# An antibody Fv against a tail assembly chaperone

The target is a tail assembly chaperone from Aureimonas endophytica, or possibly one domain of it. The site is an acidic loop flanked by a strand and a helix.

Target sequence: MDISAFRRDSSSLENGMWVEAIPGPDLKPIEGLSLKVRGTDSDAYAFALSRKQLAADGADLEADGSIKPEAMLRIRQELLHEVVLLDWSGLTSGEEKVGYDPDLARQWLLNPDYRDFQDLVQRAAGIANRRVREKTEAAVKN

Starting Fv: VH: EVQLEQSGAELMKPGASVKISCKATGYSITDGDIEWIKQRPGHSLEWIGEISPGGDKTYYNEKVKGKVTFTADASSNTAYMQLSSLTSEDSAVYYCARLQRGLYYWGQGTTLTVSS VL: DIELTQSPATLSVTPGDSVSLSCRASQSVRFLLHWYQQKSHESPRLLIKYISLLLSGIPSRFSGSGSGTDFTLSINSVETEDFGVYFCQQSYKRPRTFGGGTKLDIK

The predicted pose of the binder on its target:
């Protein structure tokens, strides 16, 4: 077994990558939309998640000290805009482009009415994780 | 740290042409659109149009079609707006502007005075 | 072209007053409505984007609200630095258009 089979490209996982053809709510790829995302397997995500969990206070904790489910959901939504979503291309309203705006991203990623967009960002992060693994497998075959 | 620096004030005669420059620092003009805005004294702002230097696409407000031409030079990181057949109605302050990641950057403005 | 109608044209107030500036679009601009401040001899400054999102460094006494065709900029307890002209602007449809402005003056 060549040791390269266990290598992955941590640089692209940590810096983020553009992801196209992301499955929409109907599971069909969305054409013309790309998201730049950092994968959830990244160290940046792991460190940010740990900091959010350590900062949880009494209102967010169960009696046994574990974090309440609704607080974990909120934390994951916060990480979508703080760590995962880095850029987008191909969003429009009417005839005009809606360029990436971190404040607009935060508004949508924390608003329950935009659950489908939150799920889209999450799927893109999952695709980014898988692309790093697939790239490693291709390099081993060569 | 994005900055848009415009060329200086111009005093022109009717019928002439003028070219106003907008030099970008802190980003490449090929990475997004440059917009141009006109403001006559005592009036509101008027959108003239935009250029996408990376795609070399231009959009003009119909009200200025035939008067205005946008160009860009990636090597100097500079966008240009040329106005032709100047009249007194072209006397205004002209701004270039760029939206980048939720922030809107404006040049300092270029005052054009057209008088006989 | 989408026409933006701002009212009133001039608003004379004393520092400490609270004010509301109106912007009405001739057709829906959805959420693509923005507010600018322009002081004498300066470039316009973006205050609020997408109806209600304050830019970094803009005091919290500024707020925006509305939807579709009717929008409001509110200033809670006006300060002397707030005097100037305020413009709304839509980016929903080309050509992008600005309102005629509301001048906020000291009484």
């Amino acid at each position: 077994m060549d040791i390269s089979a266990f290598r992955r490209d941590s640089s692209s996982l940590e810096n983020g990558m553009w992801v196209e053809a992301i499955p929409g709510p109907d599971l069909k790829p969305i054409e013309g939309l790309s998201l730049k995302v950092r994968g959830t397997d990244s160290d940046a995500y792991a460190f940010a998640l740990s900091r959010k969990q350590l900062a949880a206070d009494g209102a967010d904790l169960e009696a046994d000290g574990s974090i309440k489910p609704e607080a974990m959901l909120r934390i994951r939504q916060e990480l979508l805009h703080e760590v995962v979503l880095l850029d987008w291309s191909g969003l429009t309203s009417g005839e005009e482009k809606v360029g990436y705006d971190p404040d607009l991203a935060r508004q949508w990623l924390l608003n329950p009415d935009y659950r489908d967009f939150q799920d889209l960002v999450q799927r893109a992060a999952g695709i980014a994780n898988r692309r790093v693994r697939e790239k490693t497998e291709a390099a081993v075959k060569n | 740290e994005v900055q848009l620096e415009q060329s200086g004030a111009e005093l022109m005669k009717p019928g002439a042409s003028v070219k106003i420059s907008c030099k970008a620092t802190g980003y490449s003009i090929t990475d997004g659109d440059i917009e141009w805005i006109k403001q006559r004294p005592g009036h509101s702002l008027e959108w003239i149009g935009e250029i996408s230097p990376g795609g070399d696409k231009t959009y003009y407000n119909e009200k200025v079609k035939g008067k205005v031409t946008f160009t860009a030079d990636a090597s100097s990181n500079t966008a240009y707006m040329q106005l032709s057949s100047l009249t007194s109605e072209d006397s205004a302050v002209y701004y270039c502007a760029r939206l980048q990641r939720g922030l809107y950057y404006w040049g300092q403005g270029t005052t054009l005075t057209v008088s006989s | 072209d989408i026409e933006l109608t701002q009212s009133p044209a001039t608003l004379s107030v004393t520092p400490g007053d609270s004010v509301s500036l109106s912007c009405r679009a001739s057709q829906s601009v959805r959420f693509l409505l923005h507010w600018y401040q322009q002081k004498s001899h300066e470039s316009p400054r973006l205050l609020i984007k997408y109806i209600s999102l304050l830019l970094s460094g803009i005091p919290s006494r500024f707020s925006g609200s509305g939807s579709g065709t009717d929008f409001t900029l509110s200033i809670n307890s006006v300060e002397t630095e707030d005097f100037g002209v305020y413009f709304c602007q839509q980016s929903y449809k080309r050509p992008r258009t600005f309102g005629g402005g509301t001048k906020l003056d000291i009484k």

Binder residues carry H: for the heavy chain or L: for the light, while unprefixed residues belong to the target. Numbering is sequential along each chain. The site's loop spans Ser93 to Asp101, its strand supplies Asp87, and its helix presents Asp103, Leu104, Gln107 and Trp108. All structures and binding changes here are computational predictions, not observations.

## The light chain against the loop and helix

Candidate 1 changes L:Arg30 to His and L:Phe31 to Ser. The arginine grazes Ser93 and Gly94, and the phenylalanine rests against Ser93 and Trp108. Predicted binding is greatly reduced from the start. No reliable complex emerges; lost aromatic packing is a plausible cause, though the replacements cannot be separated.

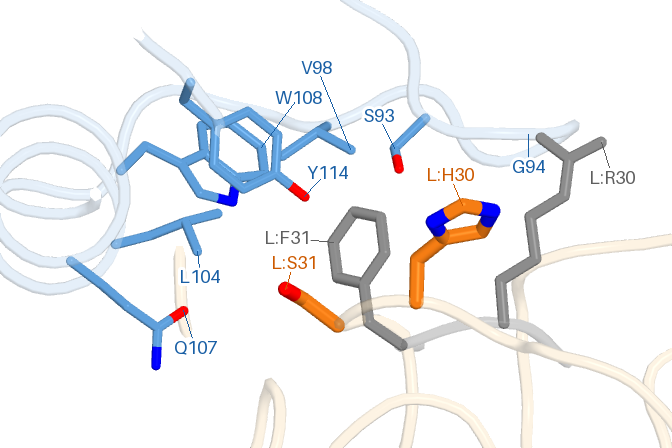
L:Arg30 to His and L:Phe31 to Ser near Ser93 and Trp108, with old side chains gray, new ones orange and target residues blue. Throughout, dashed lines are the polar contacts of just the one model drawn; the text counts only contacts that most of the models share.

Candidate 2 combines L:Phe31 to Asp with H:Gly102 to Leu, where the glycine lightly touches Tyr100 and Asp101. The calculation strongly disfavors it and finds no dependable placement. Aspartate may suit the hydrophobic patch poorly, or leucine may crowd the loop.

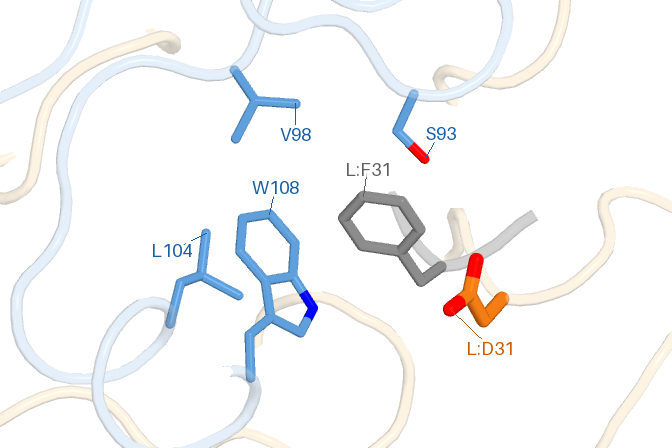
L:Phe31 to Asp beside Val98, Leu104 and Trp108.

Candidate 3 changes L:Leu53 to Ile and L:Arg94 to Lys. The leucine lies against Asp103 and Leu104, while the arginine meets Glu96 through packing, a salt bridge and a backbone hydrogen bond. Computed binding goes up, making this the running best. Isoleucine also reaches Gln107, whereas lysine keeps only the packing, so a better fit against the helix may outweigh the lost polar contacts.

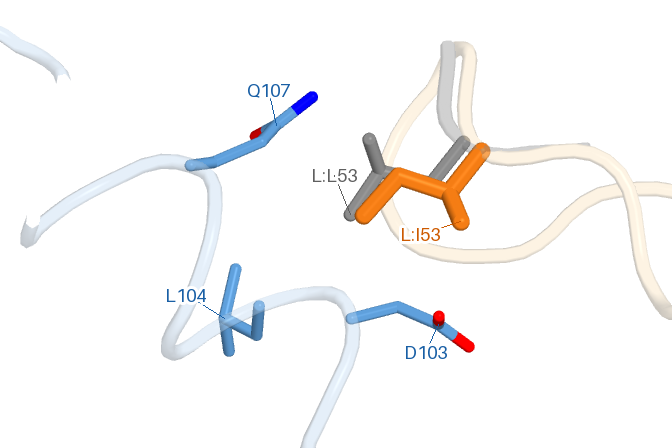
L:Leu53 to Ile beside Asp103, Leu104 and Gln107.

## Around Glu96 and Val98

Candidate 4 changes H:Tyr104 to Asn, L:Ser91 to Ala and L:Arg96 to Phe. The tyrosine has no stable contact, the serine brushes Glu96, and the arginine forms a salt bridge with it. The result is far inferior by the score. Alanine packs against Glu96, but the bridge disappears, and H:Arg101 loses its bonds to Leu86 and Asp87. Unpaired target charges probably contribute.

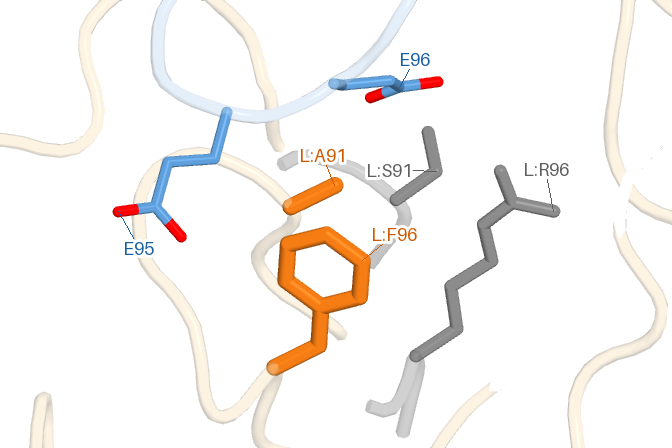
L:Ser91 to Ala and L:Arg96 to Phe near Glu95 and Glu96.

Candidate 5 pairs L:Ser91 to Asn with L:Leu32 to Ile, where the leucine skims Ser93 and Val98. Predicted binding is essentially unchanged, and neither replacement is kept. Isoleucine makes the same light contacts and asparagine makes no lasting one, so little appears to be gained or lost.

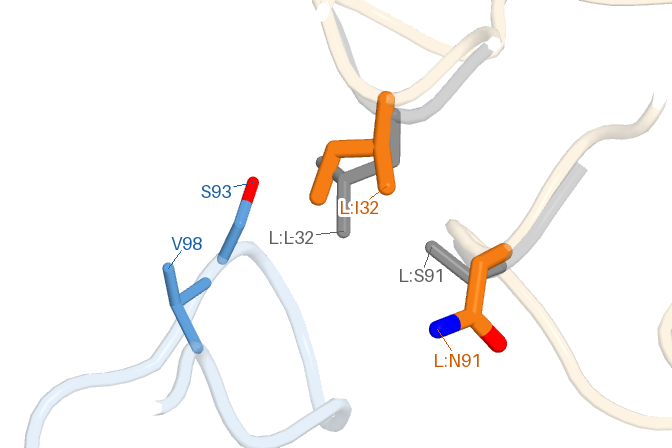
L:Leu32 to Ile and L:Ser91 to Asn, with Ser93 and Val98.

Candidate 6 joins L:Leu32 to Ile and L:Arg96 to Phe with L:Tyr50 to Phe, at a ring resting on Asp101 and Leu104. By the model, it is much less likely to bind. No trustworthy complex results; removing the charge facing Glu96 is one suspect, and the missing tyrosine hydroxyl is another.

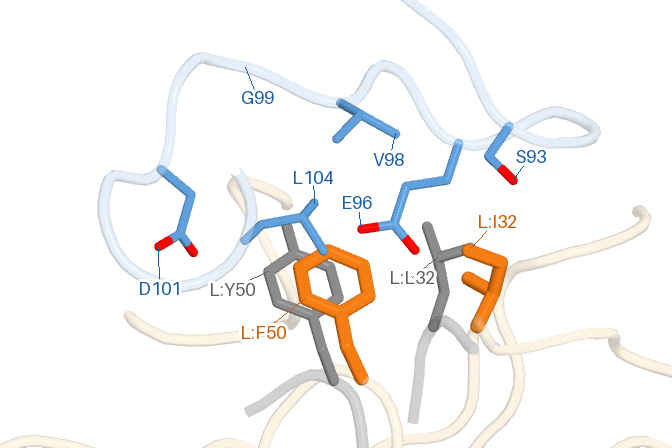
L:Tyr50 to Phe and L:Leu32 to Ile near Val98, Asp101 and Leu104.

## Gln107 on the helix

Candidate 7 changes H:Gln100 to Ser, L:Ser52 to Asn and L:Ser91 to Ala. The glutamine has no regular target partner, and the serines just reach Gln107 and Glu96, respectively. Predicted binding is improved, and all three replacements enter the running best.

The longer asparagine hydrogen-bonds to Gln107, and H:Tyr104 gains a hydrogen bond to Asp101, although H:Arg101 lets go of Tyr100 and the Leu86 backbone. The new bonds may explain the gain, but no single replacement can take the credit.

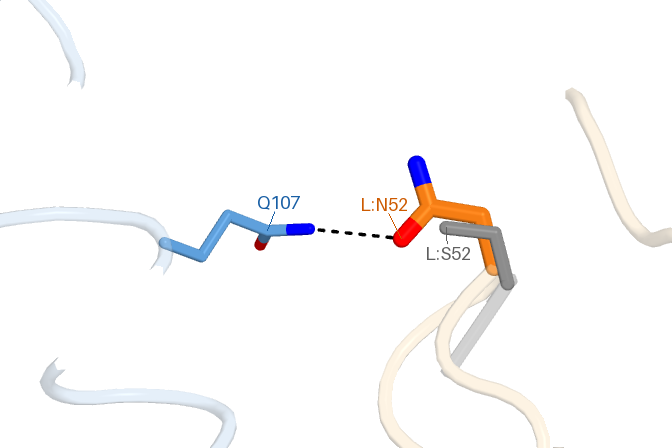
L:Ser52 to Asn beside Gln107.

## The loop from Ser93 to Asp101

Candidate 8 changes H:Lys57 to Glu, at a position without steady contact, and L:Leu32 to Ser, beside Ser93 and Val98. Computed binding goes down. The glutamate and H:Asp33 form salt bridges with Lys97, and the serine hydrogen-bonds to Ser93 and Glu96. However, L:Arg96 loses its bridge to Glu96, L:Arg30 its hydrogen bond to Ser93, and L:Tyr50 its packing on Asp101. The new contacts seem worth less than those lost.

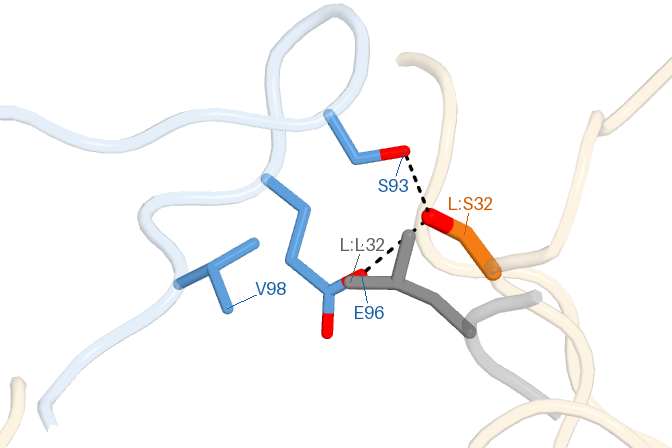
L:Leu32 to Ser among Ser93, Glu96 and Val98.

Candidate 9 changes L:Lys94 to Arg and L:Arg96 to Phe. In the running best, the first only grazes Glu96 and the second pairs with its charge. The calculation strongly disfavors this candidate. Phenylalanine packs against Glu96 but cannot form a salt bridge, and L:Arg94 merely brushes Glu95 and Glu96. Since L:Arg94 restores a starting residue, the lost bridge is the likelier cause.

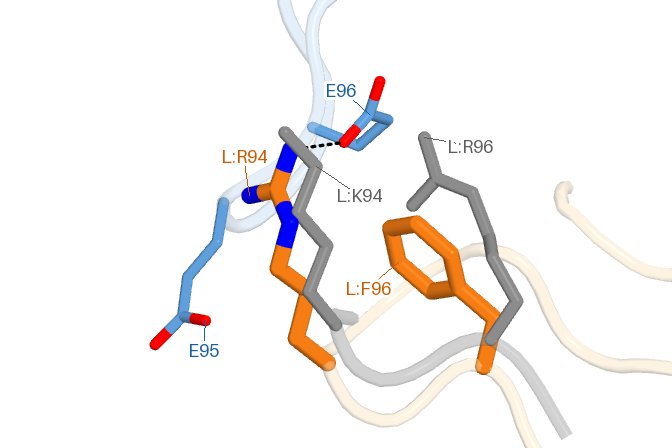
L:Lys94 to Arg and L:Arg96 to Phe near Glu95 and Glu96.

Candidate 10 changes H:Ile29 to Val, L:Phe31 to Ile and L:Leu32 to Ser. H:Ile29 has no persistent contact, while the phenylalanine now covers Ser93, Val98, Leu104 and Trp108. Predicted binding is about the same, so the running best stands. In a shifted pose, L:Ile31 retains Ser93 and Trp108, and the serine hydrogen-bonds to Ser93 and Glu96. Such gains may offset the lost heavy-chain bonds to Asp87 and Asp101.

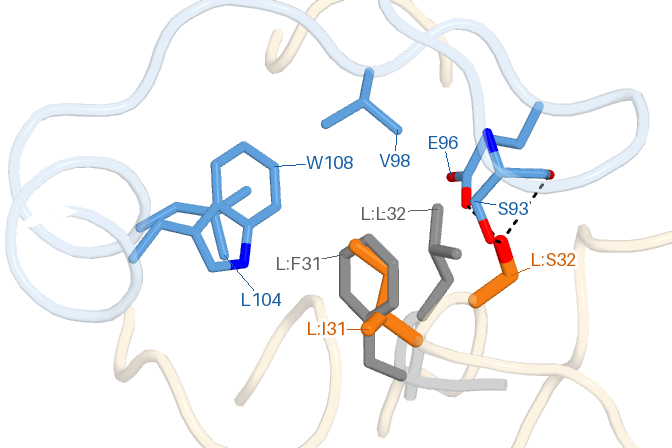
L:Phe31 to Ile and L:Leu32 to Ser near Ser93, Glu96 and Trp108.

Candidate 11 combines H:Ser52 to Asp, where the serine has no fixed partner, with L:Leu32 to Ser and L:Arg96 to Phe, both facing the loop. It is inferior by the score. The binder shifts, the aspartate pairs with Lys97, and the phenylalanine lies against Glu95 and Glu96. Bridging to Lys97 apparently does not make up for the lost bridge to Glu96.

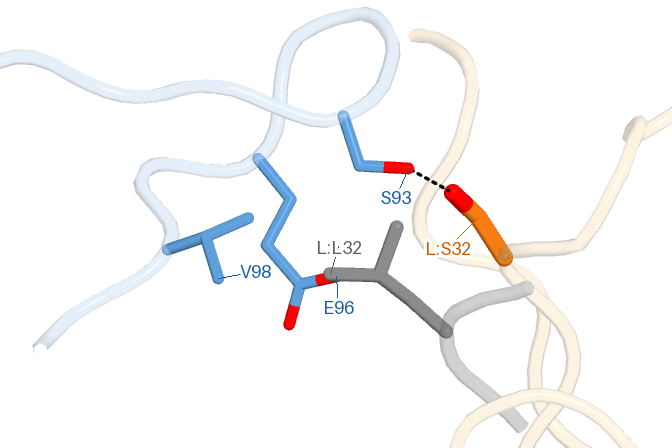
L:Leu32 to Ser with Ser93, Glu96 and Val98.

Candidate 12 changes H:Tyr104 to Ser, L:Ala91 to Thr and L:Arg96 to Trp. The tyrosine bonds to Asp101, the alanine skims Glu96, and the arginine bridges to it. Computed binding drops sharply. Serine makes no lasting contact, and threonine and tryptophan scarcely reach Glu96, so both acids lose a partner, which probably accounts for the drop.

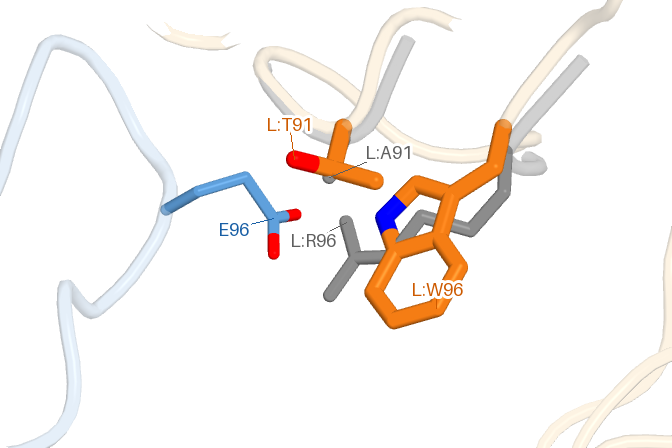
L:Arg96 to Trp and L:Ala91 to Thr beside Glu96.

Candidate 13 changes H:Gly32 to Asp, H:Thr58 to Ala and L:Leu32 to Ser. Of these, only the leucine touches the target, lightly, at Ser93 and Val98. Computed binding stays roughly level, and nothing is carried forward. The pose moves and the serine again bonds to Ser93 and Glu96, while bonds to Asp87 and Asp101 vanish, suggesting an even trade.

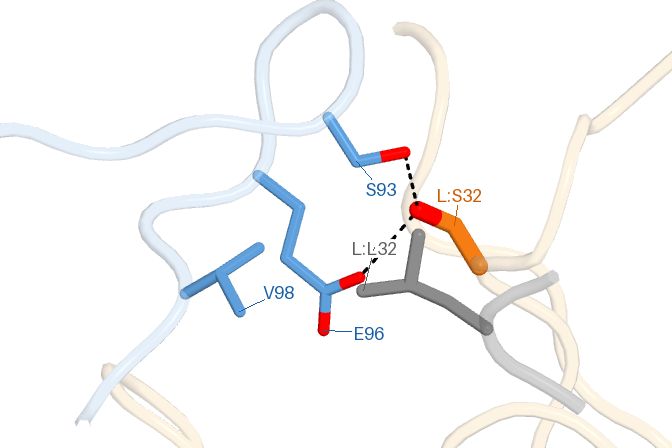
L:Leu32 to Ser next to Ser93, Glu96 and Val98.

## The hydrophobic patch at Leu104 and Trp108

Candidate 14 changes H:Asp56 to Gly, L:Phe31 to Ile and L:Arg96 to Phe. The aspartate has no stable contact, the phenylalanine covers the patch, and the arginine pairs with Glu96. Predicted binding is greatly reduced, with no convincing placement. Because L:Ile31 is tolerated in candidate 10, suspicion falls mainly on the missing arginine.

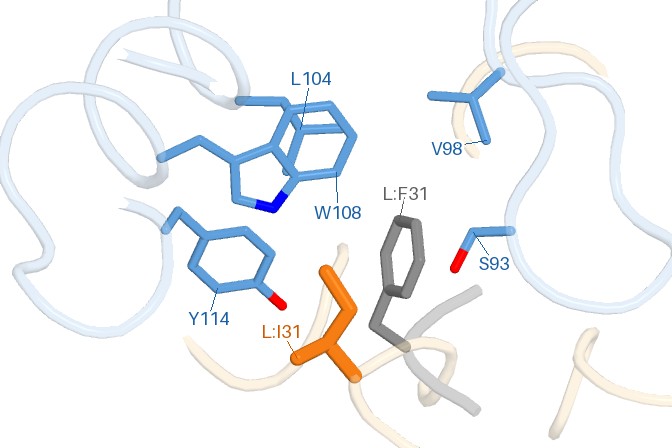
L:Phe31 to Ile near Val98, Leu104 and Trp108.

Candidate 15 changes H:Arg101 to Ser, L:Phe31 to Leu and L:Tyr92 to Ile. The arginine bridges to Asp87, the phenylalanine sits on the patch, and the tyrosine lies over Ser93 and Gly94. The model rates it far less likely to bind. The bridge is gone, leucine keeps only Leu104, and isoleucine keeps only Ser93. Candidates 10 and 13 lose that bridge without net cost, so thinner packing probably contributes.

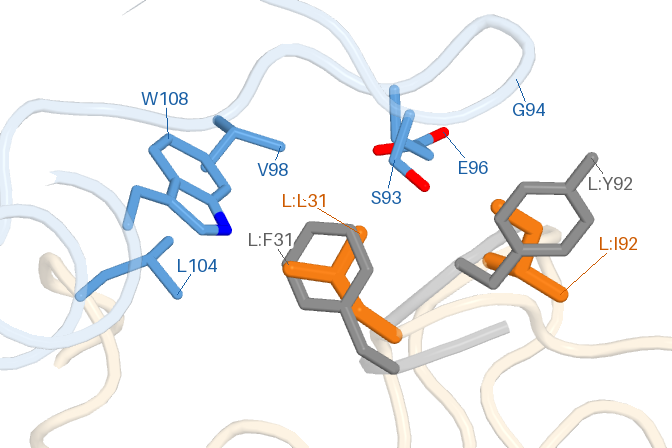
L:Phe31 to Leu and L:Tyr92 to Ile near Ser93, Gly94 and Leu104.

Candidate 16 changes H:Tyr104 to Lys, L:Tyr50 to Phe and L:Ile53 to Pro. Both tyrosines contact Asp101, and the isoleucine rests on Asp103, Leu104 and Gln107. It is heavily disfavored by the calculation. There is no reliable complex to explain why, though proline may distort its loop and both hydroxyls are lost.

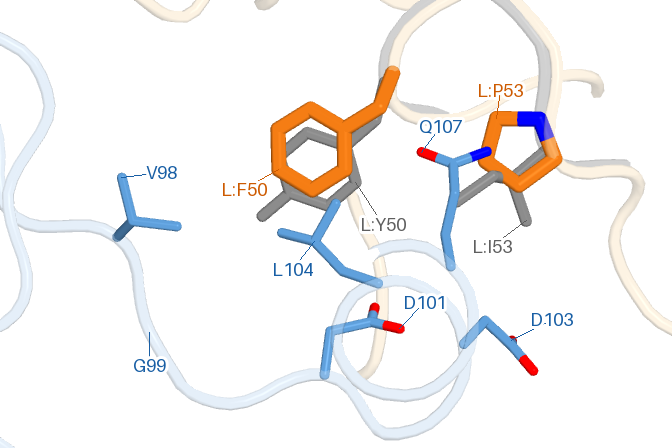
L:Tyr50 to Phe and L:Ile53 to Pro, overlaid on the earlier design's pose near Asp101, Leu104 and Gln107.

## The whole interface

Candidate 7 is the overall best, with predicted binding greatly improved over the start and an interface modelled with moderate confidence. It carries H:Gln100 to Ser, L:Ser52 to Asn, L:Leu53 to Ile, L:Ser91 to Ala and L:Arg94 to Lys.

Final Fv: VH: EVQLEQSGAELMKPGASVKISCKATGYSITDGDIEWIKQRPGHSLEWIGEISPGGDKTYYNEKVKGKVTFTADASSNTAYMQLSSLTSEDSAVYYCARLSRGLYYWGQGTTLTVSS VL: DIELTQSPATLSVTPGDSVSLSCRASQSVRFLLHWYQQKSHESPRLLIKYINILLSGIPSRFSGSGSGTDFTLSINSVETEDFGVYFCQQAYKKPRTFGGGTKLDIK

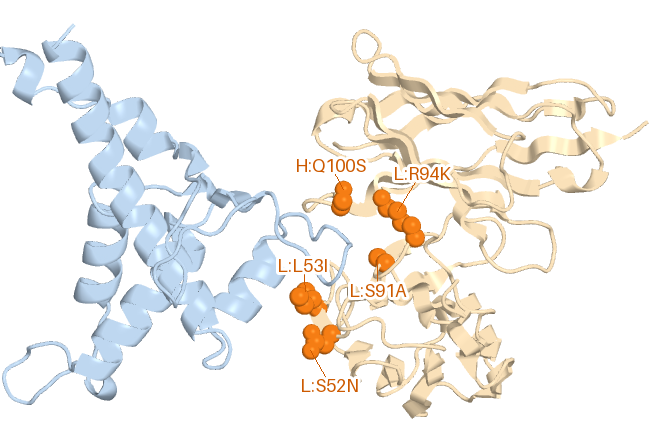
The final complex, with the target pale blue, the binder pale orange and side chains that differ from the start as orange spheres.

The predictions favor positive side chains opposite the target's acids. The clearest case is L:Arg96 against Glu96: every candidate with an aromatic residue there fares worse, although that replacement is never made alone. L:Lys49, which is never varied, pairs with Asp101 and Asp103, while the bridge from H:Arg101 to Asp87 appears more exchangeable.

They also favor broad hydrophobic contact, with L:Phe31 on the patch, L:Tyr50 and L:Ile53 against Leu104, and L:Tyr92 over Ser93 and Gly94. Around these sit hydrogen bonds from L:Asn52 to Gln107, H:Tyr104 to Asp101 and L:Arg30 to Ser93. The predictions argue against small polar or acidic residues in place of L:Phe31, against trimming several contact residues together, and against gaining new polar contacts at the expense of the Glu96 salt bridge.